The target is a helix-turn-helix protein from an unclassified Pelotomaculum, possibly a single domain.

Target sequence: MTVIELCRRAKGLSGVQLAKNLNLSRVVVSKIETGHKTWPRLRRDVSEALGVNEDVLFDETGRARVVPESELLKLLITKVN

Starting nanobody, numbered sequentially: QVQLVESGGGLVQAGGSLRLSCAASGFIDRIGAVHWYRQAPGKEREWVAAINTRRGTTHYADSVKGRFTISRDNAKNTVYLQMNSLKPEDTAVYYCNVWVDLDPYTILDYWGQGTQVTVSA

Computed backbone of the complex, before any changes:
């Protein structure tokens, strides 16, 4: 699972809704979330739509970061009571 | 630590308007976007709108597009949701939400306590 997909799901956004927010097809969002190479404006737009810095979402090659199995347990959602 | 306080809710007749505020305080430097959600009784929480805090880019759910406008006042660390042409189906508790990203695998999820919006027929 990529950090992008995890963040989108945690925000309660469907792939269709994220595609609408980015003015892209759902197929293109699926490609972004599965680690296809991206370009600078697309990375900025994804970062803006999710409210997460690009370096959290994308690696140095412009591909979506994969969440390592050991890190899946460290994704912390802390709700302030 | 981040605190969010929603305000501006109330009772309004259909066709009316309200402006909600989400005031943020605390360690707000790493807030990238502010999201509004709403939850009607007996329904799942649904996403409504978002604004990016750096570039001001806005996004809307189809159900509110054209009626709601999200905006920001950076000097006050406050985001607004202007709700026009209100309908009874807009009745819900409205919440603002932010994420603070500490690193690729640590994201803190902050919510306000919510503000009630009631739209009478």
């Amino acid at each position: 699972m990529t950090v992008i997909e995890l963040c989108r799901r945690a925000k309660g956004l469907s792939g269709v809704q994220l595609a609408k927010n980015l003015n892209l097809s759902r197929v293109v969002v699926s490609k972004i979330e599965t680690g296809h190479k991206t370009w600078p404006r697309l990375r900025r737009d994804v970062s803006e739509a999710l409210g997460v810095n690009e370096d959290v979402l994308f690696d140095e090659t412009g591909r979506a970061r994969v969440v390592p199995e050991s890190e899946l347990l460290k994704l912390l959602i802390t709700k302030v009571n | 630590q981040v605190q969010l306080v929603e305000s501006g809710g109330g009772l309004v007749q259909a066709g009316g308007s309200l402006r909600l505020s989400c005031a943020a305080s605390g360690f707000i430097d790493r807030i990238g976007a502010v999201h509004w959600y709403r939850q009607a009784p007996g329904k799942e929480r649904e996403w409504v709108a978002a604004i990016n805090t750096r570039r001001g880019t806005t996004h809307y759910a189809d159900s509110v597009k054209g009626r709601f406008t999200i905006s920001r006042d950076n000097a006050k660390n406050t985001v607004y949701l202007q709700m026009n042409s209100l309908k009874p189906e807009d009745t819900a508790v409205y919440y603002c939400n932010v994420w603070v990203d500490l690193d690729p695998y640590t994201i803190l999820d902050y919510w306000g306590q919510g503000t009630q919006v009631t739209v009478s027929a």

All structures, and all verdicts on whether binding rises, falls or holds, are computed rather than measured.

## Mutant 1

The binder's Y110, in CDR3, rests against target V80. Is Y110H predicted to impair binding?

Result: Yes, and no reliable pose emerges. Histidine's smaller, more polar ring may suit valine less well. The starting design remains the reference.

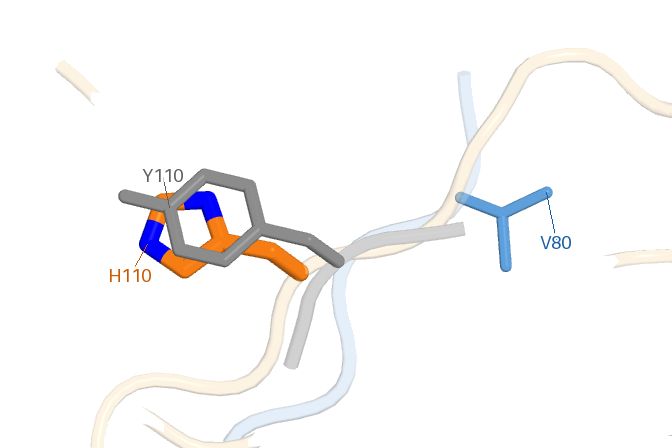
Y110H near V80, with the old side chain gray, the new one orange and target residues blue. In every panel, a dashed line is a polar contact in that particular model; a bond that most other predictions lack is treated as absent in the text.

## Mutant 2

In CDR3, D101 touches target V52, N53 and V56 and hydrogen-bonds to N53, D103 grazes V56, and Y110 meets V80. Do D101N, D103S and Y110W make a better or worse predicted binder?

Result: A better one, which becomes the reference. N101 hydrogen-bonds to the target backbone at G51 and N53, S103 still grazes V56, and W110 lies against N81. Unlike aspartate, asparagine can donate to backbone carbonyls, which may help, but no substitution is isolated.

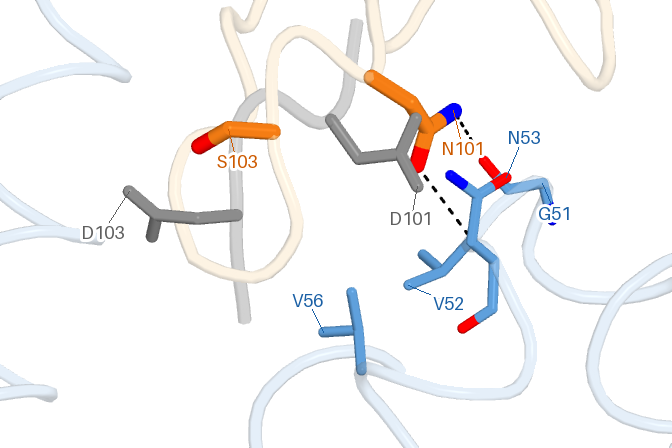
D101N and D103S beside target G51, V52, N53 and V56.

## Mutant 3

CDR3's P104 only brushes target D55 and V56. How does P104R affect predicted binding?

Result: Positively, and it is carried forward. Arginine reaches target D55, V56 and R65. The added contact, perhaps with attraction to D55, seems to outweigh the nearby positive charge of R65.

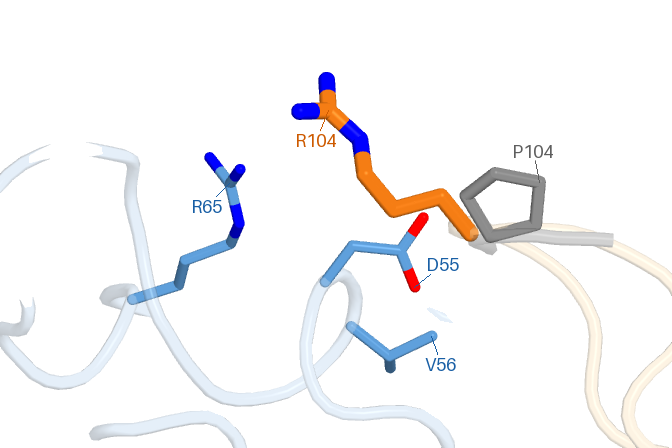
P104R with target D55, V56 and R65.

## Mutant 4

CDR3's Y105 leans on target L73. Does Y105D impair modelled binding?

Result: Yes, severely; it is discarded without a dependable pose. A short, charged side chain is probably unwelcome beside this hydrophobic stretch.

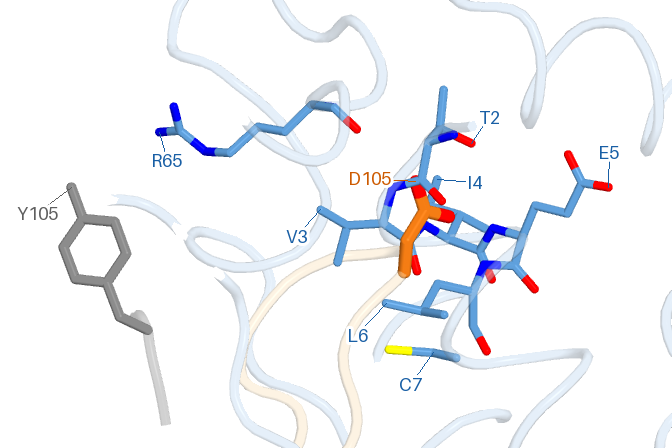
Y105D overlaid on the reference pose, with target T2 through C7 and R65.

## Mutant 5

In CDR3, N97 hydrogen-bonds to target K11 and W110 now contacts V80. Would N97S with W110F be expected to bind better or worse?

Result: Worse, so neither is kept. F110 still meets V80, but the shorter S97 scarcely reaches K11. The lost hydrogen bond is a plausible cause, though the smaller ring may contribute.

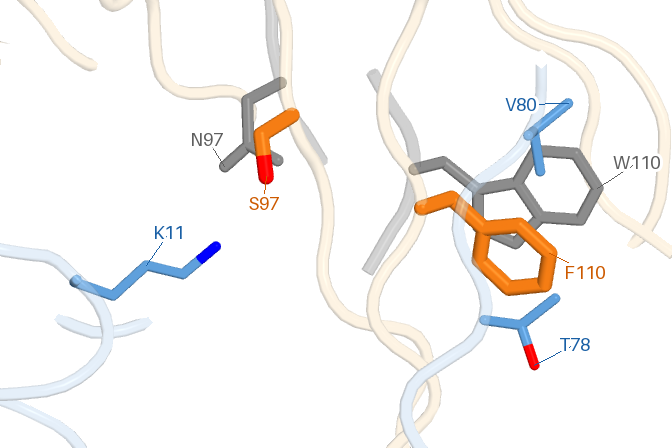
W110F and N97S with target K11, T78 and V80.

## Mutant 6

H59, in CDR2, sits against target N21 and hydrogen-bonds to its backbone. How is predicted binding affected by H59Q?

Result: Very negatively, with no trustworthy pose, so H59 stays. Glutamine can also hydrogen-bond, which suggests that the ring's shape and rigidity matter.

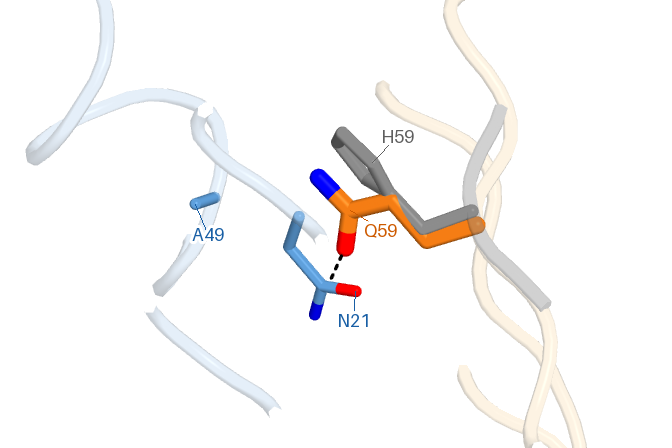
H59Q near target N21 and A49.

## Mutant 7

G32, in CDR1, makes slight contact with target G51. Is G32N predicted to impair binding?

Result: No, it improves predicted binding and joins the reference. N32 rests on G51 and hydrogen-bonds to target N53, probably filling space that glycine left empty. Elsewhere, the binder's I107 trades target L75 for I77, L108 gains V80 and W111 bonds to N81, while N52 loses a hydrogen bond to target E48.

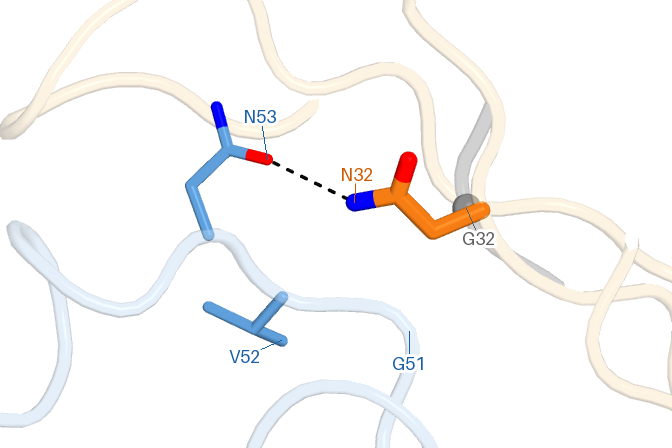
G32N beside target G51, V52 and N53.

## Mutant 8

In CDR3, Y105 skims target L75 and L76, and L108 touches V80. I107 nestles against V52 and I77 and pairs its backbone with L76 and T78. Do Y105Q, I107Q and L108Q give a better or worse modelled binder?

Result: A far worse one, lacking a reliable pose, and it is dropped. Three polar amides likely match this hydrophobic surface poorly, though their separate effects are unknown.

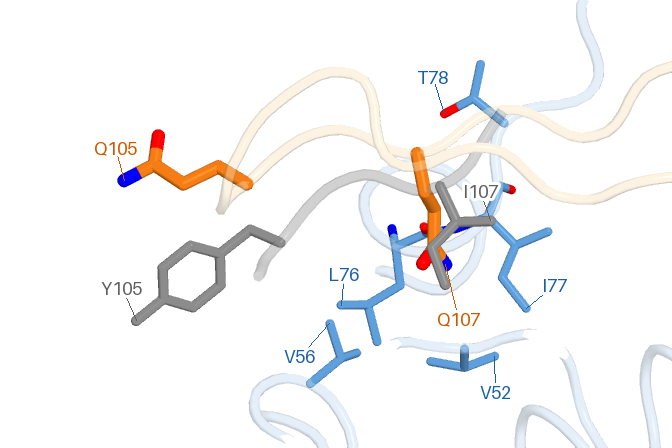
I107Q and Y105Q overlaid on the reference pose, with target V52, V56 and L76 through T78.

## Mutant 9

CDR3's D109 pairs its backbone with target T78 and V80 and contacts K79. What does D109N do to predicted binding?

Result: It falls sharply, with no credible pose, so D109 stays. Asparagine could make the same backbone bonds, so the loss may reflect the missing negative charge near target lysines.

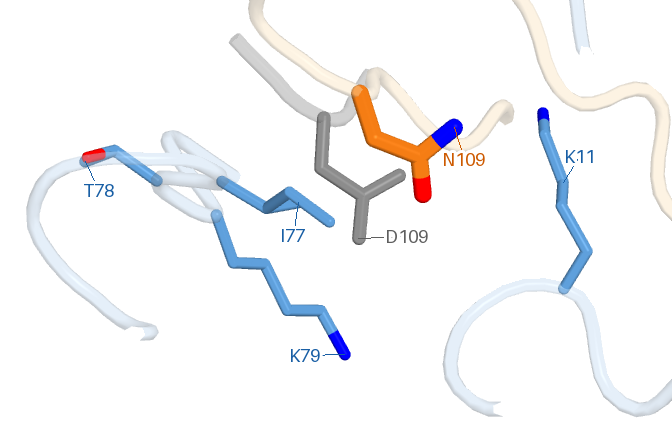
D109N overlaid on the reference pose, with target K11, I77, T78 and K79.

## Mutant 10

The binder's H59 bonds to target N21, R104 contacts D55, V56 and R65, and CDR3's W99 fits among C7, A10, K11, V52 and I77. Do H59N, W99A and R104I impair computed binding?

Result: Yes, greatly; no convincing pose forms and none is kept. Alanine would leave the tryptophan's pocket largely empty, but the other substitutions also disturb contacts and may share the blame.

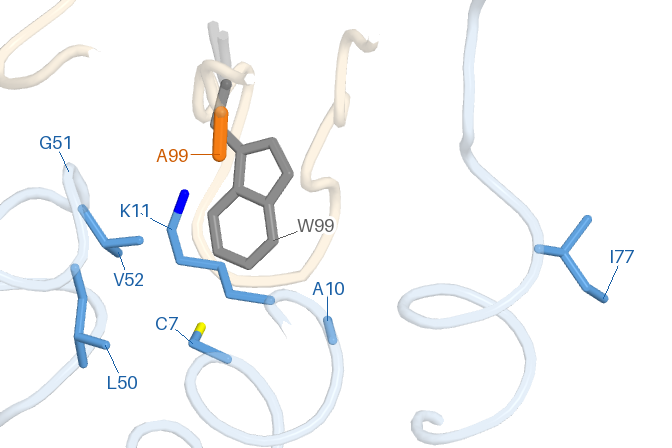
W99A among target C7, A10, K11, V52 and I77.

## Mutant 11

R55, in CDR2, forms a salt bridge with target E48 and lies against the like-charged R44. CDR3's T106 grazes target L75 and L76. Is R55Y with T106K a better or worse predicted binder?

Result: Far worse, without a dependable pose, and it is set aside. Tyrosine cannot keep the salt bridge, while lysine brings charge near two leucines; either could hurt.

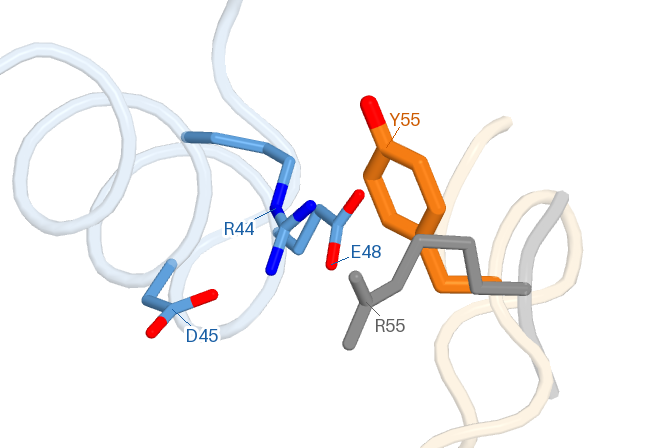
R55Y overlaid on the reference pose, with target R44, D45 and E48.

## Mutant 12

The binder's R55 pairs with target E48, and L108 rests on V80. How do R55N and L108F affect modelled binding?

Result: Very negatively; the pose is uncertain and the reference stands. Losing the salt bridge again accompanies a steep decline, although the bulkier phenylalanine could also be responsible.

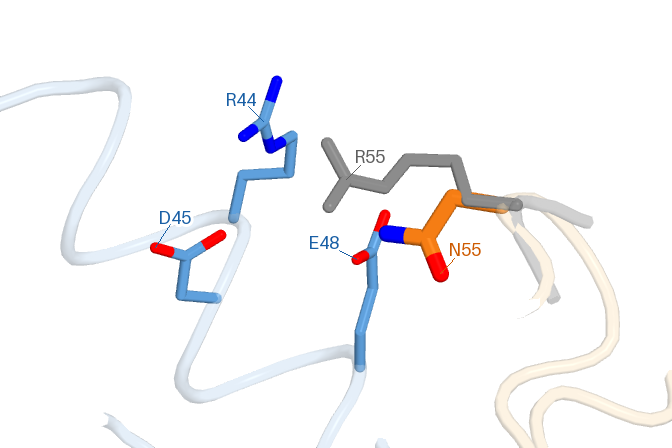
R55N overlaid on the reference pose, with target R44, D45 and E48.

## Mutant 13

I28, in CDR1, has no lasting target contact, while W99 sits among target C7, A10, K11, V52 and I77. Are I28T and W99F predicted to impair binding?

Result: No, predicted binding improves, and both enter the reference. T28 stays clear of the target. F99 keeps the pocket, touching L76 instead of I77, and the binder's backbone pairing with that strand shifts by one residue. The binder's N52 also regains its bond to target E48. The smaller ring may fit better, though an indirect effect of I28T cannot be excluded.

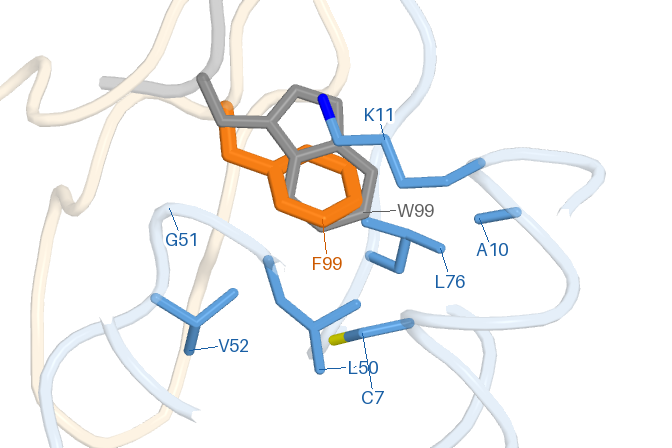
W99F among target C7, A10, K11, V52 and L76.

## Mutant 14

The binder's D109 now touches target L76 and T78 and pairs its backbone with I77 and K79. Should D109P give a better or worse computed binder?

Result: A far worse one, with no reliable pose, so it is rejected. Proline lacks both the charge and a backbone NH, and probably breaks the strand pairing.

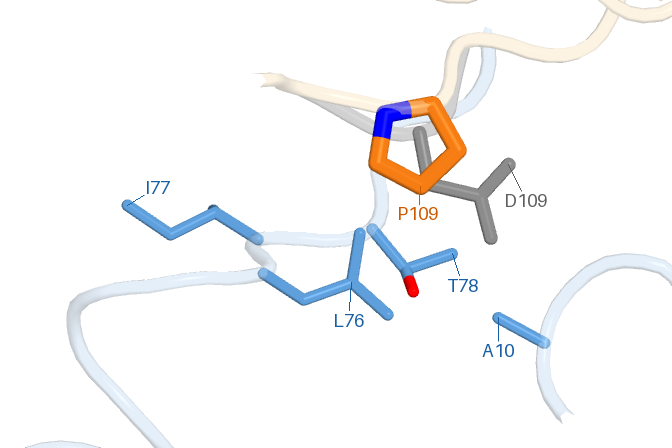
D109P overlaid on the reference pose, with target A10, L76, I77 and T78.

## Mutant 15

CDR1's H35 contacts target K11 and hydrogen-bonds to the A49 backbone. The binder's R55 pairs with E48, and F99 fills the pocket by C7 and V52. How is predicted binding affected by H35Y, R55I and F99L?

Result: Very negatively; no credible pose is found and all are dropped. Crowding at 35, the missing salt bridge or the lost ring at 99 could each contribute.

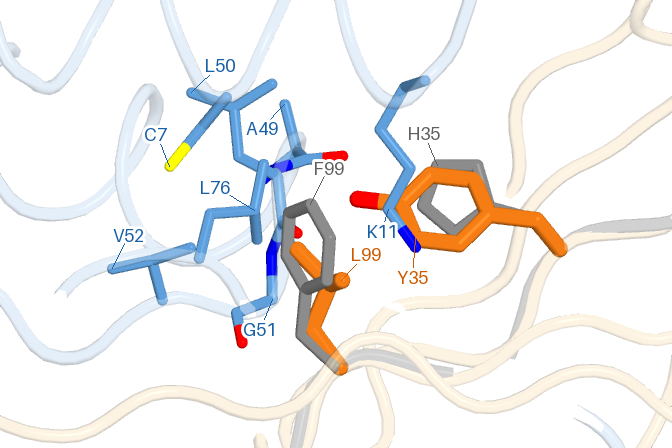
F99L and H35Y overlaid on the reference pose, with target C7, K11, A49, V52 and L76.

## Mutant 16

CDR1's A33 brushes target E48 and G51, and D109 runs alongside L76 through K79. Do A33T and D109E impair modelled binding?

Result: Yes, so neither is kept. T33 hydrogen-bonds to the E48 backbone, and E109 keeps the strand pairing and bonds to T78. However, the binder's N52, F99 and Q113 lose interactions with target E48, A10 and N81, respectively. The larger side chains may gain bonds at their neighbors' expense.

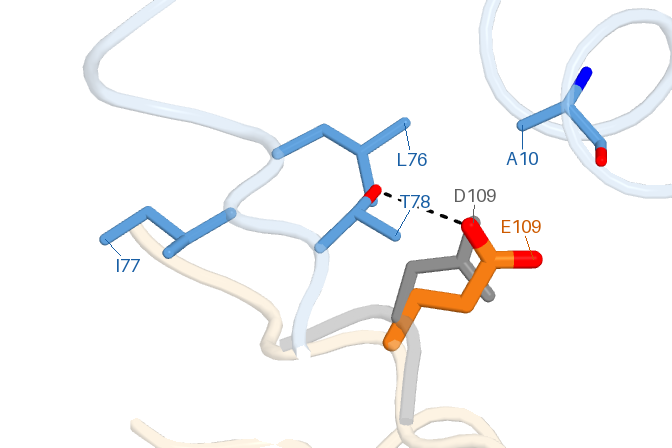
D109E with target A10, L76, I77 and T78.

## Mutant 17

The binder's Y105 now only skims target R65, K74 and L75. Does Y105L make a better or worse predicted binder?

Result: Neither; it stays comparable, and the reference keeps tyrosine. Leucine lightly touches K74 and L75. Given the aspartate result, this position seems to accept a sizable hydrophobic residue without needing a ring.

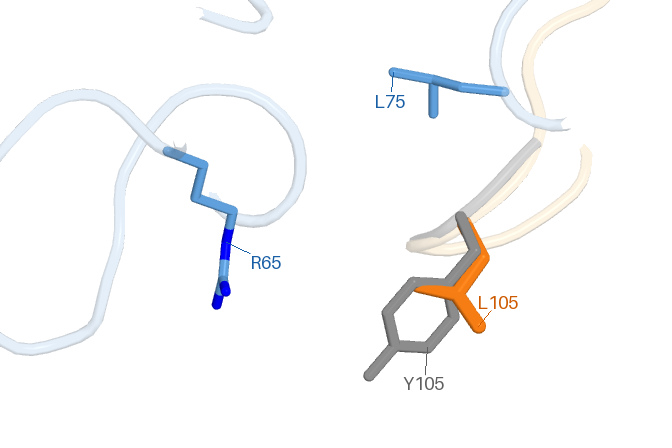
Y105L near target R65 and L75.

## Mutant 18

The binder's N101 contacts target V52 and N53 and hydrogen-bonds to the G51 and N53 backbone, while Y105 grazes R65, K74 and L75. How do N101L and Y105L affect computed binding?

Result: Very negatively, leaving no trustworthy pose, and the pair is discarded. Since Y105L alone is neutral, N101L is the likely cause: leucine's side chain cannot hydrogen-bond.

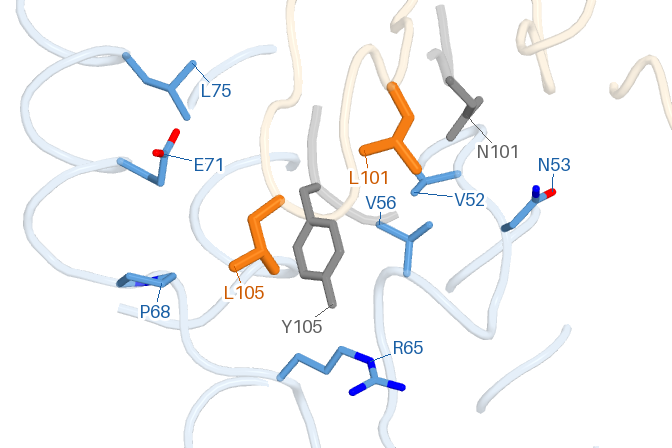
N101L and Y105L with target V52, N53, V56, R65 and L75.

## Mutant 19

The binder's R55 pairs with target E48, F99 occupies the pocket by C7 and V52, and N101 bonds to G51 and N53. Are R55E, F99M and N101D predicted to impair binding?

Result: Yes, severely, with no dependable pose, so the reference holds. Glutamate would likely repel E48, methionine gives up the ring, and aspartate cannot donate hydrogen bonds. Their individual costs are unresolved.

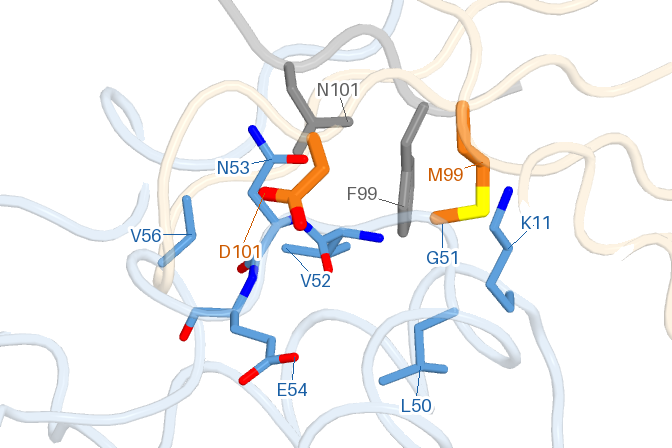
F99M and N101D overlaid on the reference pose, with target K11, G51, V52, N53 and V56.

## What the predictions favor

The best design is mutant 13, carrying I28T, G32N, W99F, D101N, D103S, P104R and Y110W. Its interface is modelled with confidence, and its predicted binding is far better than the starting design's.

Final sequence: QVQLVESGGGLVQAGGSLRLSCAASGFTDRINAVHWYRQAPGKEREWVAAINTRRGTTHYADSVKGRFTISRDNAKNTVYLQMNSLKPEDTAVYYCNVFVNLSRYTILDWWGQGTQVTVSA

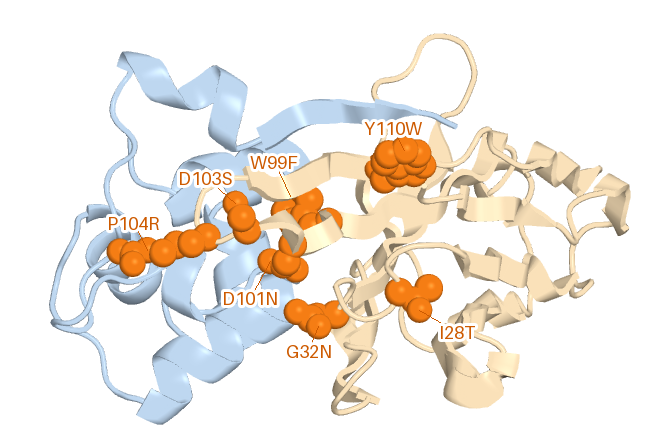
The final complex, with the target pale blue, the binder pale orange and the substituted side chains as orange spheres.

The predictions favor a binder whose CDR3 pairs with the target's C-terminal strand, with hydrophobic side chains at 107 and 108, aspartate at 109 and a large aromatic at 110. An aromatic at 99, phenylalanine in the best design, fills the pocket formed by target C7, A10, K11, V52 and L76. The binder's H35, Y37 and N97 surround target K11, while framework W47 covers L13 and Q17 and D62 pairs with K20.

Polar partners are favored around this core: asparagines at 32 and 101 for the target's G51–N53 loop, histidine at 59 for N21, and arginine at 104 beside D55. Arginine at 55, facing target E48, also looks worth keeping, although it is only ever replaced alongside other substitutions.

The predictions argue against aspartate at 105, glutamines along the hydrophobic stretch of CDR3, asparagine or proline at 109, histidine at 110, glutamine at 59 and leucine at 101. Even a new hydrogen bond may not pay if it displaces existing contacts.